# Mutating an antibody Fv against an AsnC/Lrp ligand-binding domain

The target is a transcription regulator AsnC/Lrp ligand binding domain-containing protein from the TACK group.

Target sequence: MSWLVKACVLIKAVPTKMDNILRYLQGLPQVRKAYFVYGRFDIACFIEAGSPSEVAELTAKINSVEGVRSTETLMEA

Starting Fv, with each chain numbered sequentially: VH: EVQLVESGGGLVKPGGSLRLSCAASGFSFSDYWMSWVRQTPEKRLEWVATIDDDGSDTYFPDSVQGRFTISRDNAKNSLYLQMNSLRAEDTAVYYCARSSKNIRGIGIWSWGQGTTVTVSS VL: DIVMTQTPLSLSVTPGQPASISCKSSQSLLDDGGLTSLNWYLQKPGQSPQLLIYLVSDRASGVPDRFSGSGSGTDFTLKISRVEAEDVGVYYCLQGTHLPPTFGGGTKVEIK

Co-folded model of the target and the binder:
């Protein structure tokens, strides 16, 4: 039985830190894909996790990375 | 849950070839980089190959460069390792693995059950 | 290639007691972006390796909090605060900062 929680974490970032943030995201077990985007946010990060609490823990870690200004997490129903 | 099932191992003479397969399920296979890692009879773990998400870039250590080819079929959720010019030192259990999307920060996340390759006269 | 040296090669632990495993690299594992790709794996008897710790100190999903990782530069440690019977097996570190990624030689943990 597989349970899979999917989410998209939208990130606002300090411009000079965007490459470092993307590389950090690409080295995480839960991250499917991450891209630079244009608009209100700078990076879109798509994750698969074993539980909603794991999504919350990962989001907290992402918010603490140098250069991350804010995040918004969109959970898939 | 993530499942990775390797097949294609066997006994082969030095200089021979084998093709390993790995069937993946339980995750978005086409979004992830994949790797092969082997474990020798002495229980040492050695990285063997990495392939990016669409198969455009492949990476190998010097010990297998030119002899091994890694490929994937995202429509079939399958990963392959073609091993040519096999040597005794290639004897190992070969693991299929889900890996990080950064060659300068390689991590191995999920491991299959392994398939045994024995290279012997 | 980066040499990863694990010590001890084996250790025998009374259940409920702590265990500590060292992994030392021949070069710093800190990259130019401030990241250190040092991971720990447990291979239980008859099983494939499983991820315990990534990025030096982050626990993988489902890994109990009795496992902790620490270190920087060239010196890294995995600690088990209270060893349980299910923790028996061989522990490996992996550096992924430098190509090719390389594993330590393993540390066998047994119950006395």
């Amino acid at each position: 039985m597989s349970w899979l929680v999917k989410a998209c974490v939208l990130i606002k970032a300090v411009p000079t830190k965007m490459d470092n943030i993307l590389r950090y995201l690409q080295g995480l077990p839960q991250v499917r894909k991450a891209y630079f985007v244009y608009g209100r946010f700078d990076i879109a990060c798509f994750i698969e996790a074993g539980s909603p609490s794991e999504v919350a823990e990962l989001t907290a870690k992402i918010n603490s990375v140098e250069g991350v200004r804010s995040t918004e997490t969109l959970m898939e129903a | 849950e993530v499942q990775l099932v390797e097949s294609g191992g066997g006994l082969v003479k030095p200089g021979g070839s084998l093709r390993l397969s790995c069937a993946a399920s339980g995750f978005s296979f086409s979004d992830y980089w994949m790797s092969w890692v082997r474990q020798t009879p002495e229980k040492r773990l050695e990285w063997v190959a990495t392939i990016d998400d669409d198969g455009s870039d492949t990476y190998f250590p010097d010990s297998v460069q030119g002899r091994f080819t890694i490929s994937r079929d995202n429509a079939k959720n399958s990963l392959y390792l073609q091993m040519n010019s096999l040597r005794a030192e290639d004897t190992a259990v070969y693991y299929c693995a889900r890996s990080s999307k950064n060659i300068r920060g390689i991590g191995i996340w999920s491991w299959g059950q392994g398939t045994t390759v024995t290279v012997s006269s | 290639d980066i040499v990863m040296t694990q010590t001890p090669l084996s250790l025998s632990v009374t259940p409920g007691q702590p265990a500590s495993i060292s992994c030392k690299s021949s070069q710093s594992l800190l990259d130019d972006g401030g990241l250190t790709s040092l991971n720990w794996y447990l291979q239980k008897p008859g099983q494939s390796p499983q991820l315990l710790i990534y990025l030096v100190s982050d626990r993988a999903s489902g890994v109990p909090d009795r496992f902790s990782g620490s270190g920087s530069g060239t010196d890294f440690t995995l600690k088990i605060s209270r060893v349980e019977a299910e923790d028996v097996g061989v522990y490996y570190c992996l550096q992924g900062t430098h190509l090719p990624p390389t594993f330590g030689g393993g540390t066998k943990v047994e119950i006395k």

All structures and effects on binding described here are computer predictions, not measurements.

## Round 1: heavy-chain Lys101Asn/Trp109Phe

In CDR-H3, Lys101 hydrogen-bonds to the backbone of target Gln26 and Arg32, while Trp109 lies against target Gly27, Leu28 and Pro29.

The modelled interface is essentially unchanged, and the parent stays. Asn101 keeps both bonds, and Phe109 still covers Leu28 and Pro29, suggesting that smaller side chains can do much the same work.

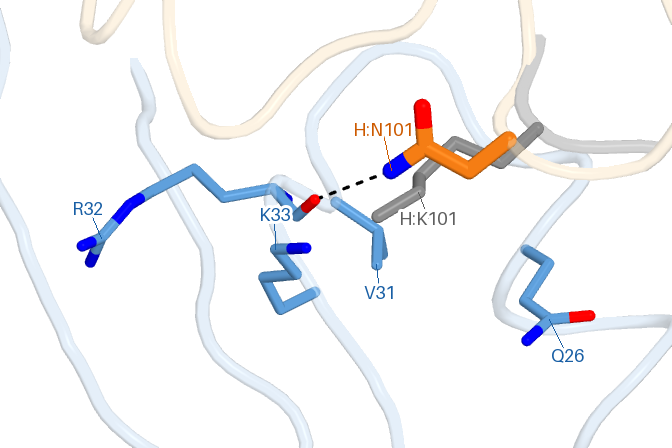
Heavy-chain Lys101Asn beside target Gln26, Arg32 and Lys33, with the old side chain gray, the new one orange and target residues blue. Only one of the repeated predictions is pictured each time, with dashes for its possible hydrogen bonds; only those that persist from model to model count as bonds in the text.

## Round 2: heavy-chain Trp109Phe, light-chain Ala60Phe

The Trp109 mutation is now paired with one at Ala60, a CDR-L2 residue with no stable target contact.

Together they are predicted to stabilize the complex, and this design becomes the parent. Both phenylalanines reach target Pro29, whose nonpolar ring suits aromatic partners. Heavy-chain Arg98 and Asn102 gain hydrogen bonds to the target, as they also do in round 1. The added packing by Phe60 plausibly contributes, though neither mutation is tested alone.

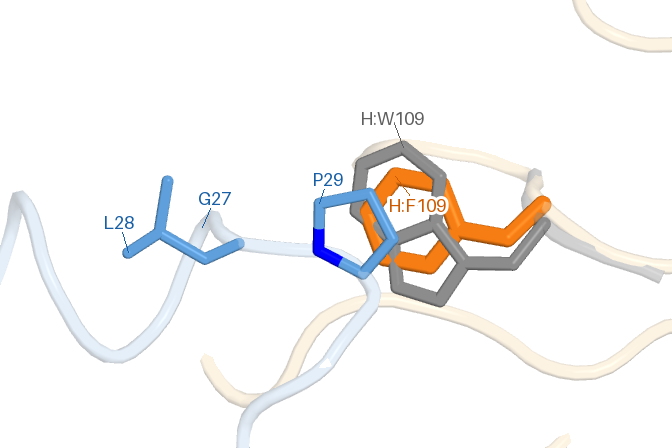
Heavy-chain Trp109Phe beside target Gly27, Leu28 and Pro29.

## Round 3: heavy-chain Gly26Asp/Asp31Gly

In CDR-H1, Gly26 grazes target Leu4, and Asp31 forms a salt bridge with Arg32 on a target strand.

This pair is expected to hurt and is dropped. Asp26 adds no real contact, while Gly31 has no side chain to pair with the arginine. Losing that bridge is a likely cause, although bonds to target Gln26 and Arg23 also disappear elsewhere.

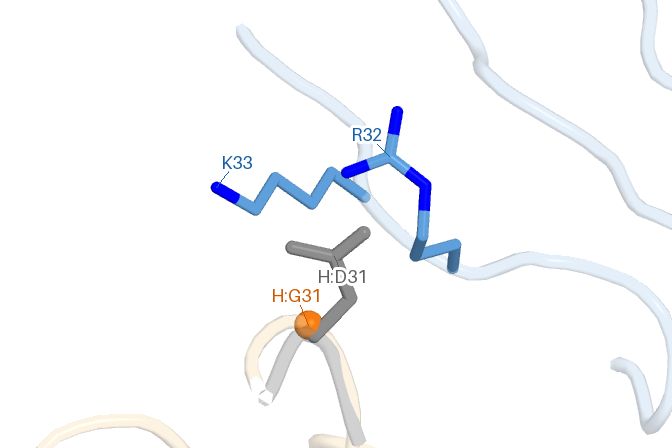
Heavy-chain Asp31Gly beside target Arg32 and Lys33.

## Round 4: light-chain Asp31Leu/Leu35Ile/Tyr54Lys/Asp58His

Asp31 and Asp58 form salt bridges with the target's helical Arg23 and Lys61. Leu35 rests on target Arg23 and Tyr24, and the framework residue Tyr54 on target Pro29.

The modelled interface deteriorates sharply, so the parent stands. The variant cannot be placed reliably, leaving its contacts unknown. Removing acids and adding a lysine probably suits this positively charged surface poorly.

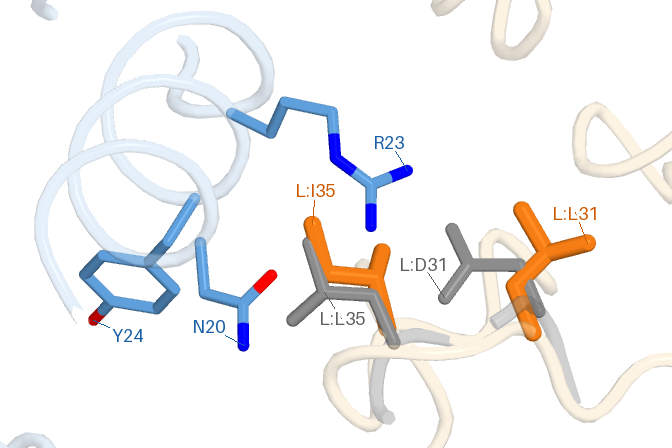
Light-chain Leu35Ile and Asp31Leu, laid onto the parent's pose, beside target Asn20, Arg23 and Tyr24.

## Round 5: heavy-chain Arg104Leu/Phe109Ala, light-chain Asp31Asn/Leu35Pro

Arg104 sits near the like charge of target Arg23, which light-chain Asp31 and Leu35 both engage. Phe109 covers target Leu28 and Pro29.

These mutations are predicted to destabilize the complex severely and are discarded. No trustworthy binding geometry emerges. Any relief of repulsion is presumably outweighed by losing an acid and an aromatic ring, and proline may distort CDR-L1.

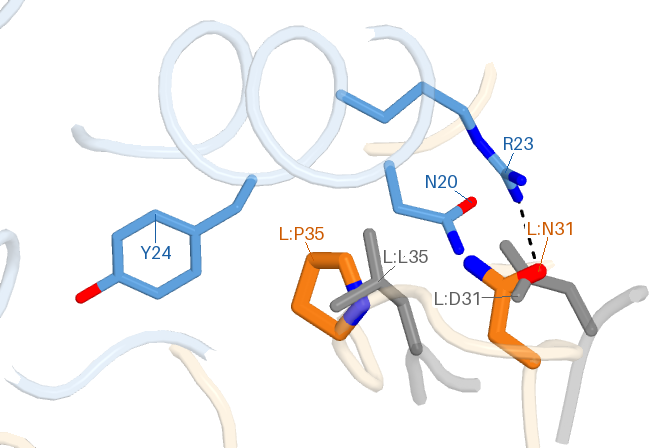
Light-chain Leu35Pro and Asp31Asn beside target Asn20, Arg23 and Tyr24.

## Round 6: heavy-chain Ser100Ala, light-chain Tyr54Ser

Ser100 lies against target Gly27, and Tyr54 against target Pro29.

The modelled interface deteriorates, and the parent is kept. Both new residues only brush the target. Light-chain Leu51 now meets Pro29, but heavy-chain Lys101 and Asn102 lose contacts. Serine is probably too small to replace the tyrosine ring, though Ala100 may share the cost.

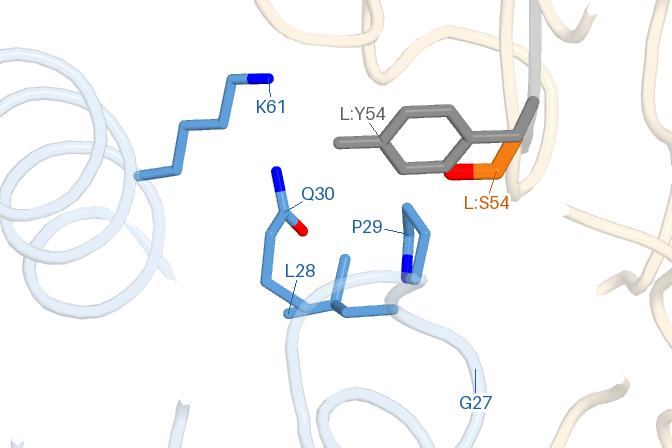
Light-chain Tyr54Ser beside target Gly27, Pro29 and Lys61.

## Round 7: heavy-chain Tyr32Phe, light-chain Leu35Arg

Tyr32 leans on target Arg32 and hydrogen-bonds to target Glu48. Leu35 touches target Arg23 and Tyr24.

The combination is expected to hurt and is set aside. Phe32 packs against target Val31 and Arg32 but has no hydroxyl for Glu48. Arg35 keeps only the Tyr24 contact, perhaps because Arg23 repels it. Either loss could explain the result.

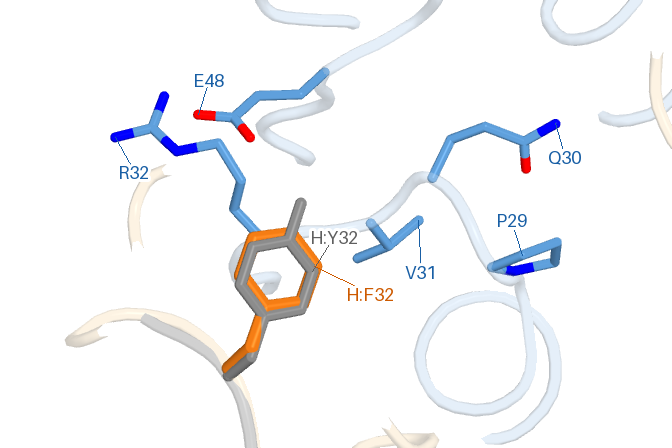
Heavy-chain Tyr32Phe beside target Val31, Arg32 and Glu48.

## Round 8: heavy-chain Ser28Asn/Asp31Gly, light-chain Asp32Gln/Tyr54Phe

Ser28 hydrogen-bonds to target Glu48 through both backbone and side chain. Heavy-chain Asp31 pairs with target Arg32, light-chain Asp32 pairs with target Arg23, and Tyr54 contacts target Pro29.

A large destabilization of the complex is predicted, so none of these carries forward. The binding mode is too uncertain to inspect, but stripping the acidic partners from both arginines is a plausible cause.

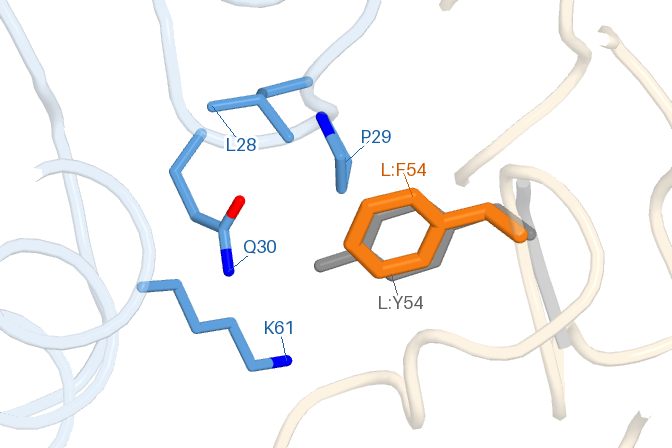
Light-chain Tyr54Phe beside target Pro29 and Lys61.

## Round 9: heavy-chain Asp31Leu/Tyr32Val/Phe109Leu, light-chain Phe60Pro

Asp31 and Tyr32 hold target Arg32 and Glu48, while Phe109 and Phe60 both meet target Pro29.

This set is expected to hurt greatly, and the parent remains. The model finds no dependable placement. The aliphatic replacements cannot make the polar bonds to the target's strands, and they probably cover the proline less well than aromatic rings.

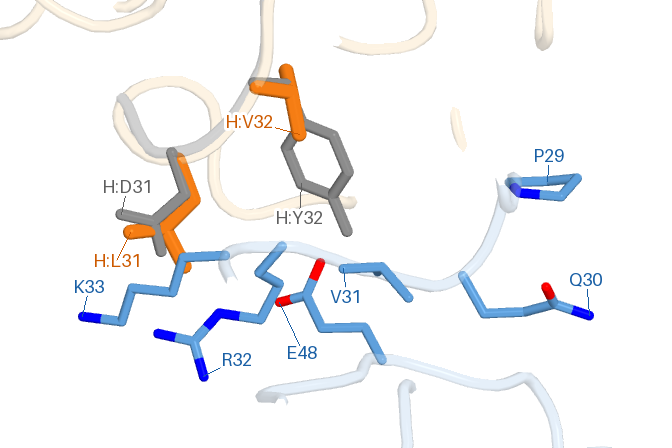
Heavy-chain Asp31Leu and Tyr32Val, laid onto the parent's pose, beside target Arg32, Lys33 and Glu48.

## Round 10: light-chain Gly33Asn/Tyr54Thr

Gly33 in CDR-L1 lightly touches target Asn20 and Arg23, and Tyr54 sits on target Pro29.

The pair is predicted to destabilize the complex and is not kept. Asn33 makes only glancing contacts. Thr54 still reaches Pro29, joined by light-chain Leu51, but heavy-chain Arg98 loses its bond to that proline's backbone and Lys101 loses packing. As in round 6, a small residue at 54 may unsettle CDR-H3.

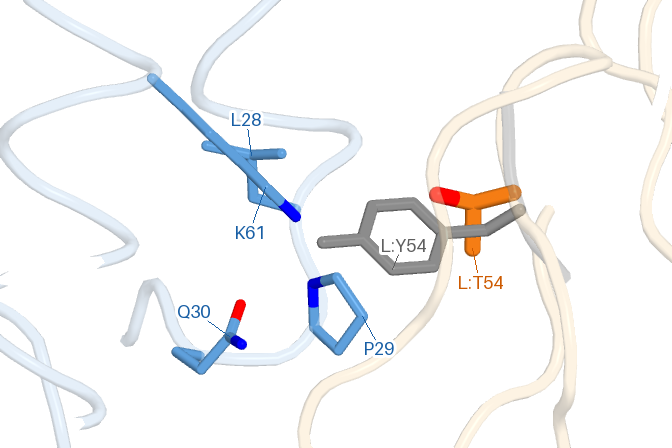
Light-chain Tyr54Thr beside target Pro29 and Lys61.

## Round 11: heavy-chain Ser28Arg, light-chain Arg59Tyr

Ser28 bonds to target Glu48, whereas Arg59 in CDR-L2 only skims target Lys61.

Here the modelled interface deteriorates badly, leaving the parent in place. Arg28 forms no salt bridge with Glu48 and instead lies near target Arg32, while Tyr59 makes no lasting contact. Trading hydrogen bonds for charge repulsion is the likeliest explanation: an acidic target residue need not welcome arginine when it has basic neighbours.

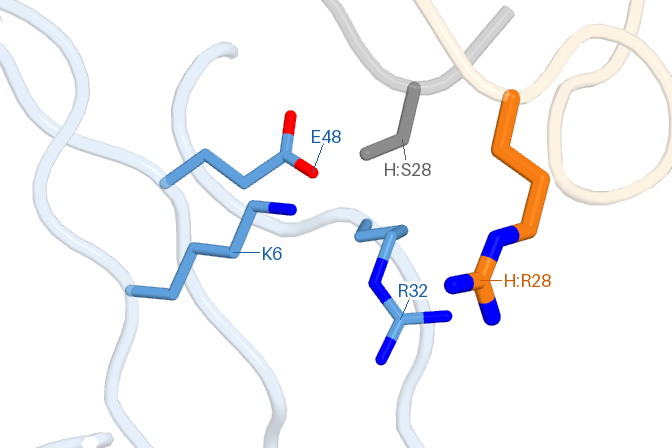
Heavy-chain Ser28Arg beside target Lys6, Arg32 and Glu48.

## Round 12: heavy-chain Ser28Thr/Lys101Asn/Arg104His/Phe109His

Ser28 bonds to target Glu48, and Arg104 is close to target Arg23. Lys101 now adds packing on target Gln26, Arg32 and Lys33 to its backbone bonds. Phe109 covers target Leu28 and Pro29.

The mutations are expected to hurt and are dropped. Thr28 still bonds to Glu48, but no longer through its backbone. Asn101 keeps the bonds without the packing, His104 hardly reaches Arg23, and His109 loses Leu28. Several modest losses may be adding up.

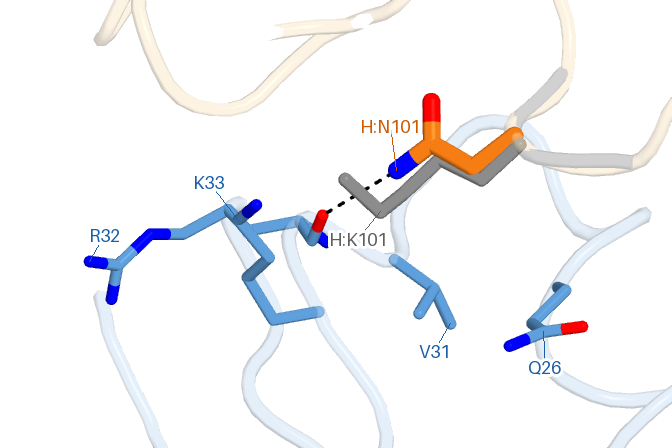
Heavy-chain Lys101Asn beside target Gln26, Arg32 and Lys33.

## Round 13: heavy-chain Ser28Trp, light-chain Leu55Met/Phe60Pro/Ser61Arg

Ser28 and Ser61 hydrogen-bond to target Glu48 and Glu54, respectively. Leu55 rests on target Tyr24, and Phe60 on target Pro29.

The prediction is a less stable complex, so the parent is retained. Trp28 meets Arg32 and bonds to Glu48, Met55 keeps Tyr24, and Arg61 bonds to target Ser51 and Ser53. However, Pro60 leaves the target, heavy-chain Lys101 loses target Arg32, and light-chain Asp32 loses its salt bridge. These losses apparently outweigh the gains.

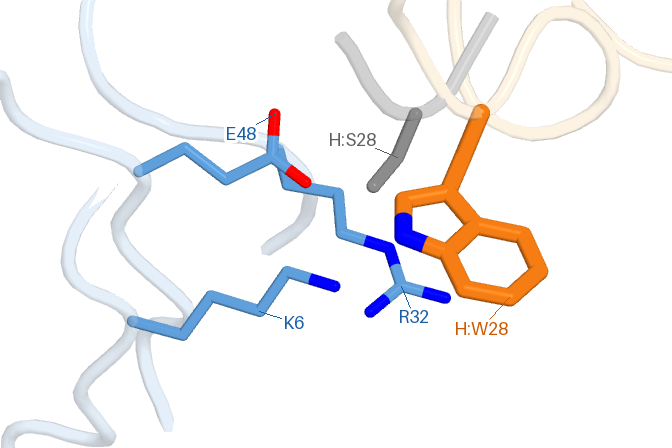
Heavy-chain Ser28Trp beside target Lys6, Arg32 and Glu48.

## Round 14: heavy-chain Lys101Asn/Gly105Asn/Ile106Phe, light-chain His98Tyr

Lys101 engages target Gln26, Arg32 and Lys33. Gly105 and Ile106 in CDR-H3, and His98 in CDR-L3, have no persistent target contact.

The modelled interface improves, and this design becomes the parent. Asn101 preserves the backbone bonds, while Asn105 bonds to the backbone of target Arg23 and lies against target Gly27. Heavy-chain Arg104 gains a backbone bond to Arg23, and heavy-chain Asp53 a salt bridge with target Lys33, although light-chain Asp32 and Ser61 lose their bonds.

A closer fit of CDR-H3 to the helix is a plausible reason, but no mutation is isolated. Phe106 and Tyr98 stay off the target, so contacts do not explain any part they play.

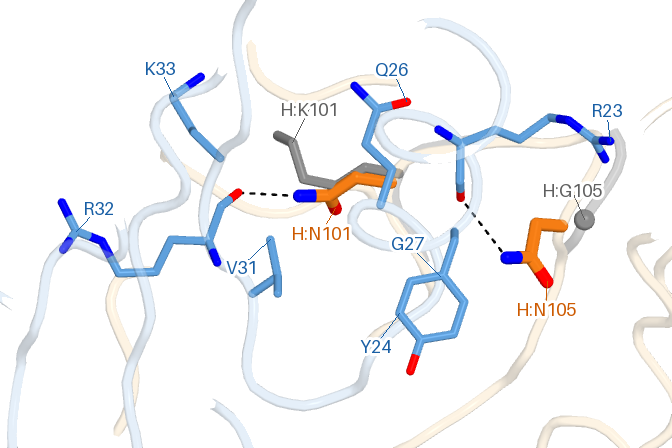
Heavy-chain Lys101Asn and Gly105Asn beside target Arg23, Gln26, Gly27 and Arg32.

## Round 15: heavy-chain Ser28Asn/Asn102Arg, light-chain Asp31Thr/Tyr54Phe

Ser28 bonds to target Glu48. Asn102 bonds to target Gln26 and touches target Arg23, the partner of light-chain Asp31. Tyr54 rests on target Pro29 and now also hydrogen-bonds to target Lys61.

These mutations are predicted to destabilize the complex greatly, and the parent stands. No convincing arrangement is found. Adding a positive charge beside Arg23 while removing its acidic partner is probably costly, and Phe54 lacks the hydroxyl for Lys61.

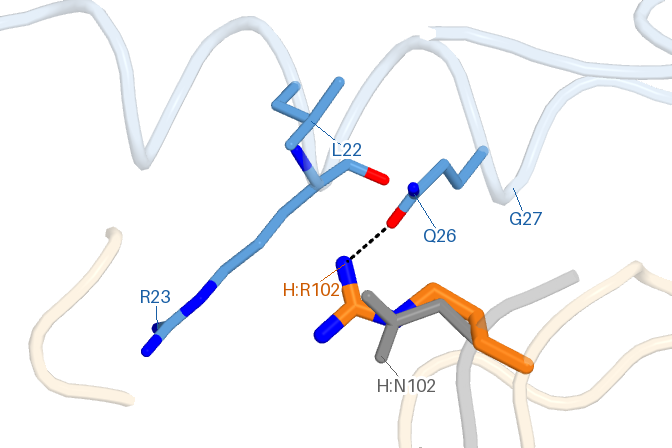
Heavy-chain Asn102Arg beside target Arg23, Gln26 and Gly27.

## The resulting design

The best design comes from round 14. It carries heavy-chain Lys101Asn/Gly105Asn/Ile106Phe/Trp109Phe and light-chain Ala60Phe/His98Tyr. Its modelled interface is much better than the starting one, and is predicted with moderate confidence.

Final sequence: VH: EVQLVESGGGLVKPGGSLRLSCAASGFSFSDYWMSWVRQTPEKRLEWVATIDDDGSDTYFPDSVQGRFTISRDNAKNSLYLQMNSLRAEDTAVYYCARSSNNIRNFGIFSWGQGTTVTVSS VL: DIVMTQTPLSLSVTPGQPASISCKSSQSLLDDGGLTSLNWYLQKPGQSPQLLIYLVSDRFSGVPDRFSGSGSGTDFTLKISRVEAEDVGVYYCLQGTYLPPTFGGGTKVEIK

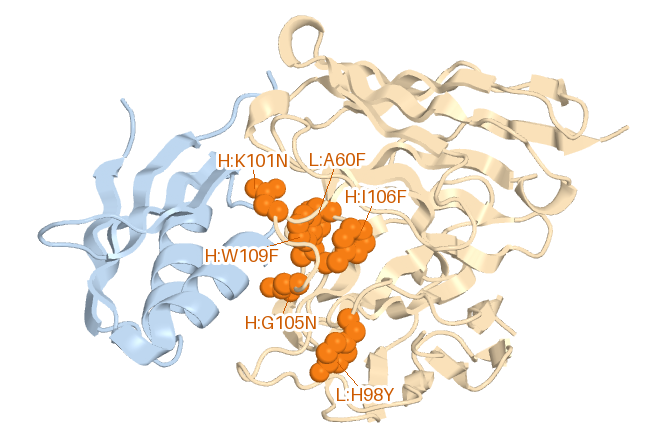
The final complex, with the target pale blue, the binder pale orange and side chains that differ from the start as orange spheres.

## What this target wants from a binder

Because the mutations come in groups, each preference is an inference. The predictions favor acids opposite the target's basic residues: heavy-chain Asp31 and Asp53 for Arg32 and Lys33, and light-chain Asp31 and Asp58 for Arg23 and Lys61. Target Glu48 suits the hydroxyls of heavy-chain Ser28 and Tyr32.

Around target Pro29, they favor aromatic rings: heavy-chain Phe109 and light-chain Tyr54 and Phe60. Light-chain Leu35 and Leu55 give target Tyr24 nonpolar cover. Along the target helix from Arg23 to Gly27, compact polar residues fit well, with serine at heavy-chain 100 and asparagine at 101, 102 and 105.

The predictions argue against adding positive charge near target Arg23 or Arg32, removing both acidic partners of these arginines at once, and replacing the rings around Pro29 with small side chains.